# Substitutions in a nanobody against a DUF2922 protein

The target was a DUF2922 domain-containing protein from Eubacteriales.

Target sequence: MPTATQKVVRLVFTVAGGGTFSMTLPSPRADLTQAEVEQVMDLLIEKNIFELPDGDLVAKRDAKIIETVTEDIFDPPVA

Starting nanobody, numbered sequentially rather than by an antibody scheme: EVQVVESGGGLVQPGGSLRLSCAASGFSVLLARSDIAWYRQAPGNQHERVAIIDSGGSTDYPDSVKGRFTISRDNAKNTGYLQMNSLKSEDTAVYYCARILKLLTPTMGSAYWGQGTQVTVSS

Structure prediction before any mutation:
Amino acid sequence: MPTATQKVVRLVFTVAGGGTFSMTLPSPRADLTQAEVEQVMDLLIEKNIFELPDGDLVAKRDAKIIETVTEDIFDPPVA
Amino acid sequence: EVQVVESGGGLVQPGGSLRLSCAASGFSVLLARSDIAWYRQAPGNQHERVAIIDSGGSTDYPDSVKGRFTISRDNAKNTGYLQMNSLKSEDTAVYYCARILKLLTPTMGSAYWGQGTQVTVSS
């Protein structure tokens, strides 16, 4: 059975007006550490490059590496 | 906040040597994994990269300085160095250090620059 694996990194921040903002990035670097991810999040808060309707990013809330494994059970018939 | 400060410039005779330093502070984990590059700009010219070193120590130089300039780094001090030997009058320029932070993906990065240090090679 062919198997496909995809990884993304998802970051979640709190915003000034309340609520959260999340972003998902494909193909994260394989050697990421917690310290690197936290410093990237702090850098994104400091630069404040997003124009969000609920205000600026204010704090880190969550970060995850999400791995999706897809096993091919059946494909469409080839003509 | 990332800060980058160059030092070590000055006036030197042709054939002489200088060692430039690139001290950085802030986000120390990201700095340790950054690329360090040196650029120069003479009046009226575009920036020219003269050296780059990645976090693993791999280096690259343009032909104009190859064999004369050597870039190095000391991650414990968050400092990069440019050793410039056999200096020529055409090396006269303001030298800038860049710290190129690698973020979460291979294509995502952020660059920080210092104010520059003047190198003058006077015959």

All structures and binding outcomes here were predicted by computation, and none was measured experimentally.

## Mutant 1: V29→F and M108→W

Combining V29→F in CDR1 with M108→W in CDR3 gave a large predicted loss. In the starting design, binder V29 lay against the target helix at A35, E36 and Q39, with a backbone hydrogen bond to Q39, while binder M108 touched target L25. The mutant could not be placed reliably on the target, so contacts could not show which larger side chain was responsible. The starting design remained the running best.

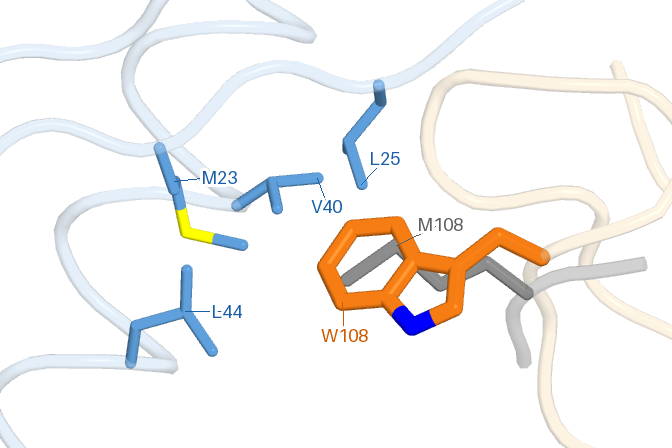
M108→W is shown with the old side chain in gray, the new one in orange, and target M23, L25, V40 and L44 in blue. The close-ups each come from a single predicted structure, whose polar contacts are dashed; the text follows the consensus of the predictions, so the two can differ.

## Mutant 2: M108→W, S110→F and Y112→L

The calculation favored M108→W, S110→F and Y112→L, and this CDR3 mutant became the running best. Binder W108 reached beyond target L25 to M23 and L44. Where serine had only grazed target K47, F110 rested against L43 and K47, while binder L112 stayed peripheral. Covering more hydrophobic surface with aromatic rings probably helped, although no substitution was isolated. The tolerance of W108 here cast suspicion on V29→F in mutant 1.

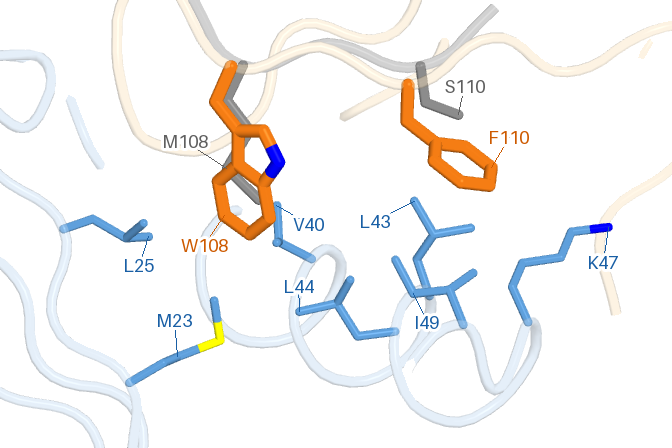
M108→W and S110→F are shown with target residues including M23, L25, L43, L44 and K47.

## Mutant 3: S28→D, P106→L and W108→Y

With S28→D, P106→L and W108→Y, the nanobody was expected to be a much weaker binder than the running best. Binder D28 and L106 gained backbone hydrogen bonds to target Q39 and S27, respectively. However, Y108 touched target P26 instead of M23, L25 and L44, and binder L103 lost its backbone bond to target R29. The new bonds apparently could not offset these losses.

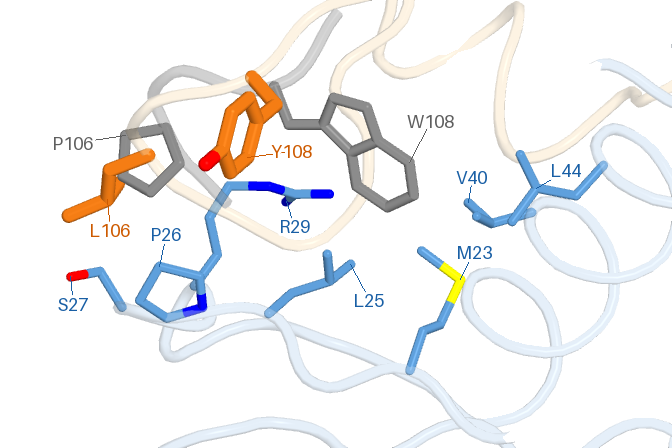
W108→Y and P106→L appear near target M23, L25, P26, S27, R29 and L44.

## Mutant 4: F27→Y, L104→F and T105→N

Together, F27→Y, L104→F and T105→N were disfavored by the calculation. Binder Y27 kept the ring's helix contacts and added hydrogen bonds to target D42 and E46, while N105 bonded backbone to backbone with target S27.

Binder L104 had occupied a hydrophobic pocket formed by target V9, L11, L25, L32, V37 and V40. Phenylalanine picked up target P28 but lost L11, V37, V40 and the backbone bond to R29. A rigid ring may have suited this pocket less well than branched leucine.

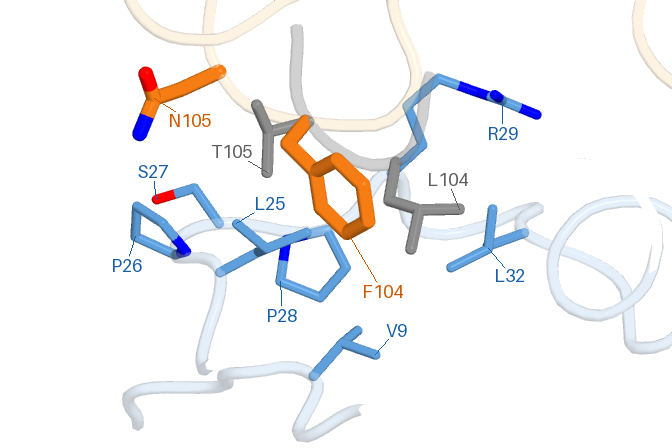
L104→F and T105→N are drawn with target V9, L25, S27, P28, R29 and L32.

## Mutant 5: V29→A, L101→P and F110→L

A large predicted loss followed V29→A, L101→P and F110→L. No dependable complex emerged to explain it. Shrinking binder V29 and F110 could have reduced their contact with the target helix. Binder L101 had only brushed target L43, but proline restricts the backbone and might have distorted CDR3.

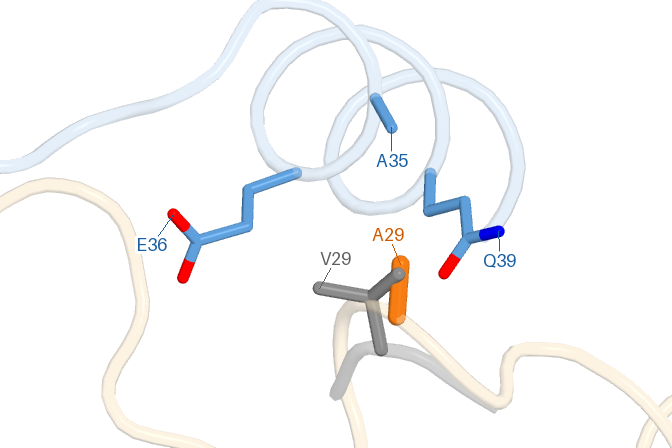
V29→A is shown beside target A35, E36 and Q39.

## Mutant 6: F27→W, L30→K and L104→M

The calculation strongly disfavored F27→W, L30→K and L104→M, and left the binding geometry uncertain. Previously, binder F27 lay along the target helix, L30 covered target Q39 and V40, and L104 filled the pocket. A charged lysine beside nonpolar V40 was a plausible liability, but its effect could not be separated from the others.

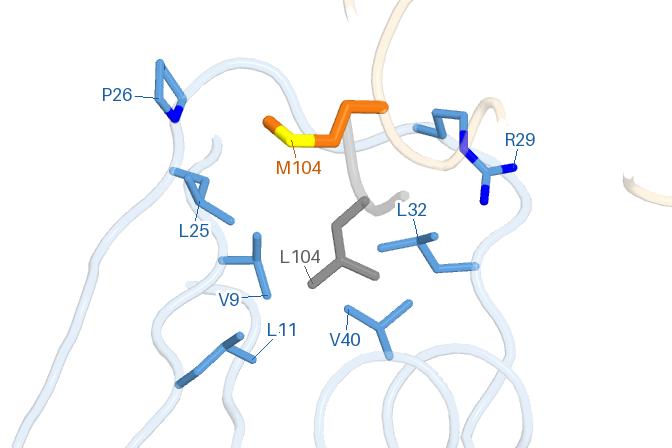
L104→M, with the mutant overlaid on the earlier design's pose, is shown among target V9, L11, L25, L32 and V40.

## Mutant 7: L103→M and A111→D

L103→M with A111→D produced a predicted gain, and both were carried into the new running best. Binder M103 preserved the backbone bond to target R29 and the contact with V40, and also reached L43. Its flexible, unbranched side chain may have fitted the helix more comfortably. Binder T105 lost contact with target S27. D111, like the alanine it replaced, made no lasting target contact, although an indirect contribution remained possible.

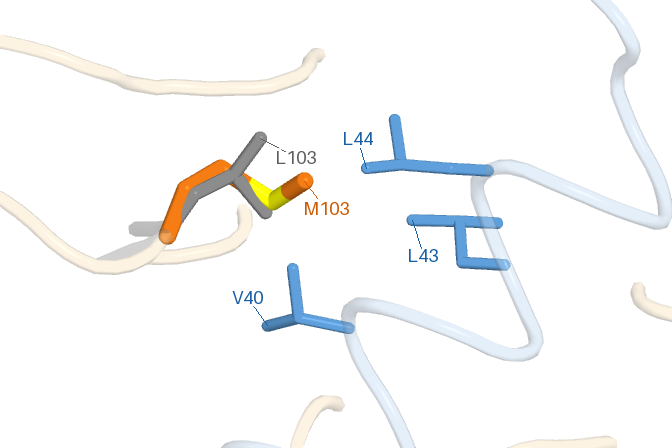
L103→M appears alongside target V40, L43 and L44.

## Mutant 8: F27→H and W108→V

The mutant carrying F27→H and W108→V was expected to bind far more weakly. Binder H27 still lay against target Q39, D42 and L43, and now hydrogen-bonded to E46 instead of packing against it. V108 lost tryptophan's contacts with target L25 and L44, and binder P106 came away from target R29. Valine was probably too short for this patch, though the more polar histidine may also have contributed.

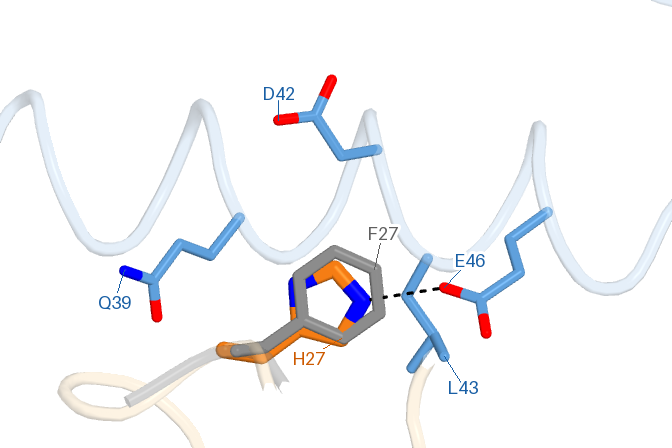
F27→H is drawn against target Q39, D42, L43 and E46.

## Mutant 9: D35→E, D60→E and G109→R

D35→E, D60→E and G109→R were favored by the calculation and joined the running best. None of these binder positions, one in each CDR, touched the target consistently before or after. The only new contact was between binder K102 and target R29. Altered loop shape or overall charge might have mattered, but the contacts did not clearly explain the gain.

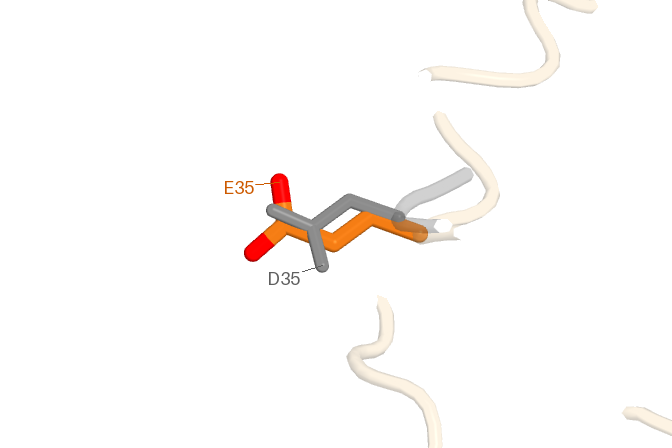
D35→E is shown with no target residue near enough to draw.

## Mutant 10: L30→Q and M103→E

Introducing L30→Q and M103→E caused a large predicted loss, with no trustworthy placement on the target. Binder L30 and M103 had both leaned on target V40, and M103 also on L43. Burying polar or charged groups there would require shedding water without good replacement partners, a likely reason for the result.

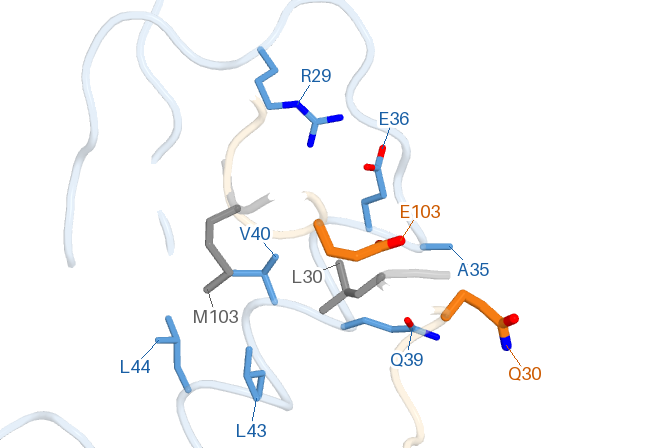
L30→Q and M103→E, superimposed on the earlier design's pose, are shown near target R29, Q39, V40 and L43.

## Mutant 11: F27→Y, L30→A and F110→Q

A weaker binder was expected from F27→Y, L30→A and F110→Q. Binder Y27 hydrogen-bonded to target E46. A30 retained the backbone bond to target Q39 but lost leucine's packing against Q39 and V40. Q110 touched only target L43, whereas F110 in the running best also reached K47 and I49. Reduced nonpolar contact plausibly outweighed the added bond.

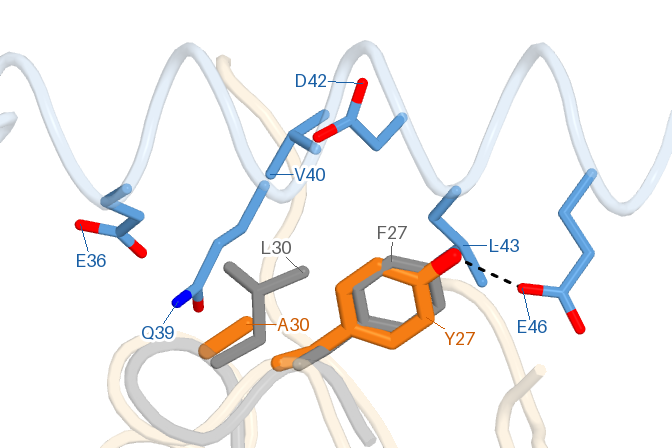
F27→Y and L30→A appear beside target Q39, V40, D42, L43 and E46.

## Mutant 12: E35→D, M103→L and W108→M

Restoring starting residues through E35→D, M103→L and W108→M gave a predicted loss. Binder position 103 no longer reached target L43, position 108 gave up target L44, and binder K102 lost contact with target R29. Thinner coverage of the helix was a reasonable explanation, although position 35 had changed too.

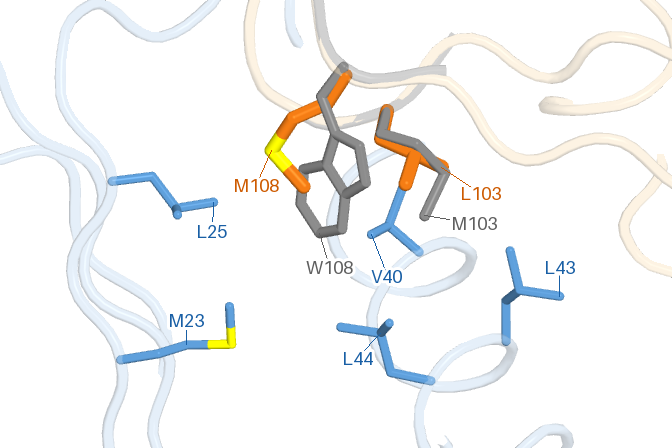
M103→L and W108→M are shown with target M23, L25, V40, L43 and L44.

## Mutant 13: M103→L and W108→M

With binder E35 retained, M103→L and W108→M were still disfavored by the calculation. The contacts with target L43 and L44 disappeared again, while binder K102 kept its contact. This pair was therefore sufficient for a loss without E35→D, though the share of each substitution remained unknown.

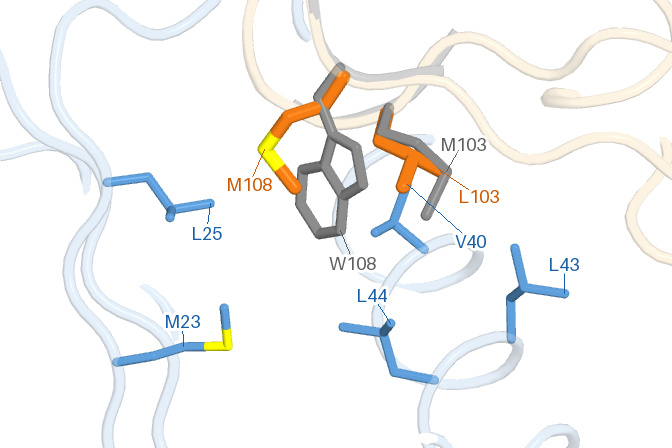
Target M23, L25, V40, L43 and L44 are drawn around M103→L and W108→M.

## Mutant 14: S28→T and R33→N

S28→T and R33→N left predicted binding essentially unchanged, so the running best was kept. Binder T28 lost serine's backbone bond to target Q39. N33 offered only a hydrogen bond to target E36, where arginine had formed salt bridges with D31 and E36. Those bridges may have been worth little overall, since water competes for charged groups and binder R33 also sat near the positive target R29.

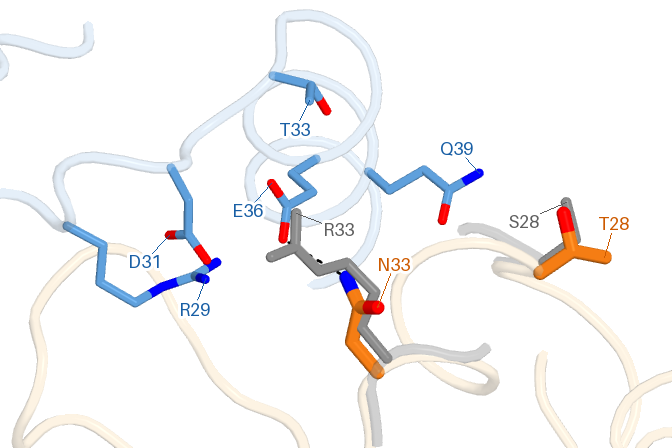
R33→N and S28→T are shown near target R29, D31, E36 and Q39.

## Mutant 15: F27→Y, L30→F and F110→Y

The combination of F27→Y, L30→F and F110→Y was heavily disfavored by the calculation. Binder Y27 again bonded to target E46, and F30 added target L43 but lost the backbone bond to Q39. Y110 lost target I49, and binder K102 separated from target R29. Extra bulk may have disturbed the fit along the helix, although these modest changes did not fully explain so large a loss.

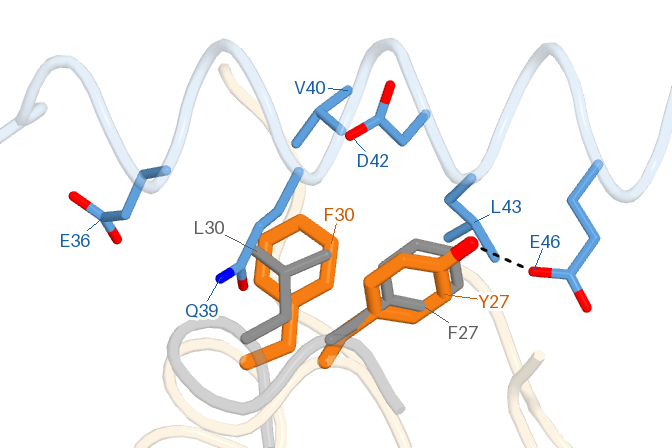
L30→F and F27→Y appear against target Q39, V40, D42, L43 and E46.

## Mutant 16: F27→S, M103→I and L104→M

F27→S, M103→I and L104→M led to a steep predicted loss. Binder M104 preserved leucine's pocket contacts, and I103 exchanged target L43 for E36. Serine at binder position 27 hydrogen-bonded to target Q39 but lost all of the ring's packing, and binder V29 and L30 lost their backbone bonds to Q39. This suggested a loosened CDR1, without clearing the other substitutions.

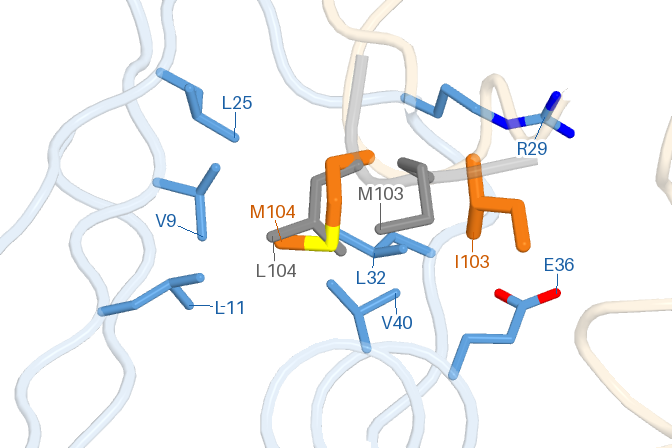
L104→M and M103→I are drawn among target V9, L11, L25, L32, E36 and V40.

## Mutant 17: F27→T, K102→G and L104→I

After F27→T, K102→G and L104→I, the nanobody was expected to be a far weaker binder. Its position on the target was too uncertain to assign contacts. Threonine removed the ring that had covered the helix, glycine removed the side chain beside target R29, and isoleucine moved the branch point of the pocket residue. Any of these could have contributed.

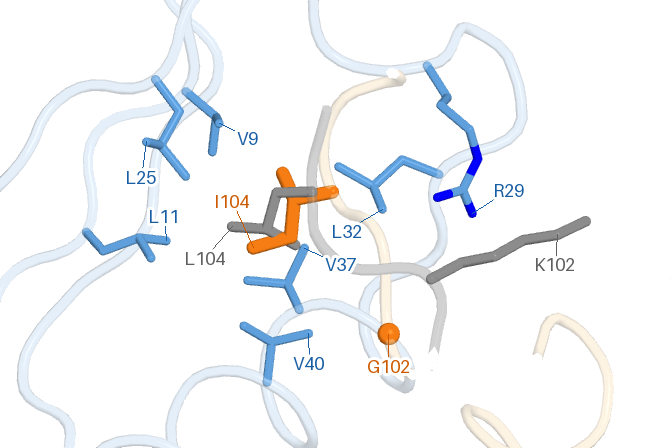
L104→I and K102→G are shown with target V9, L11, L25, R29, L32, V37 and V40.

## The overall best design

Mutant 9 was the overall best, with a large predicted gain over the start. It carried D35→E, D60→E, L103→M, M108→W, G109→R, S110→F, A111→D and Y112→L.

Final sequence: EVQVVESGGGLVQPGGSLRLSCAASGFSVLLARSEIAWYRQAPGNQHERVAIIDSGGSTEYPDSVKGRFTISRDNAKNTGYLQMNSLKSEDTAVYYCARILKMLTPTWRFDLWGQGTQVTVSS

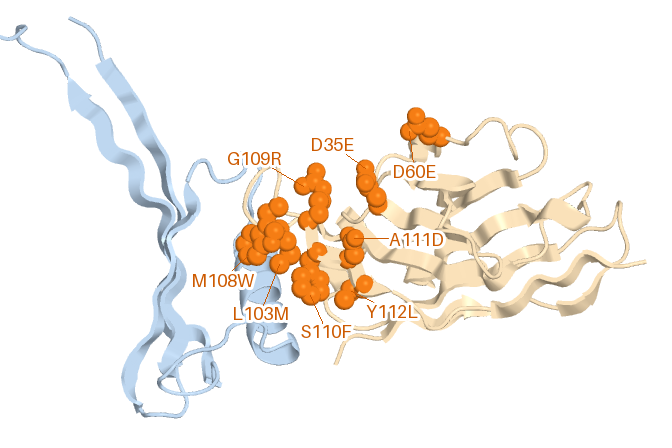
The whole final complex is shown with the target in pale blue, the binder in pale orange, and side chains that differ from the start as orange spheres.

## What this target wants from a binder

The predictions favored well-fitted hydrophobic side chains in CDR3. Binder L104 filled the pocket between the target's strands and helix, M103 covered target V40 and L43, W108 spanned target L25 and L44, and F110 met target L43, K47 and I49. The backbone at binder positions 103 and 104 bonded to target R29.

In CDR1, they favored keeping phenylalanine at 27, valine at 29 and leucine at 30 against the helix, with the loop's backbone bonded to target Q39. The salt bridges of binder R33 appeared dispensable.

The predictions disfavored mutants with small or polar residues at binder positions 27, 30 and 110, a charge at 103, anything smaller than tryptophan at 108, or proline at 101. Mutants with phenylalanine at 29, 30 or 104 also lost, so bulk alone was not enough, and added hydrogen bonds did not rescue lost packing. Because the substitutions came in groups, these preferences for individual positions remained inferences.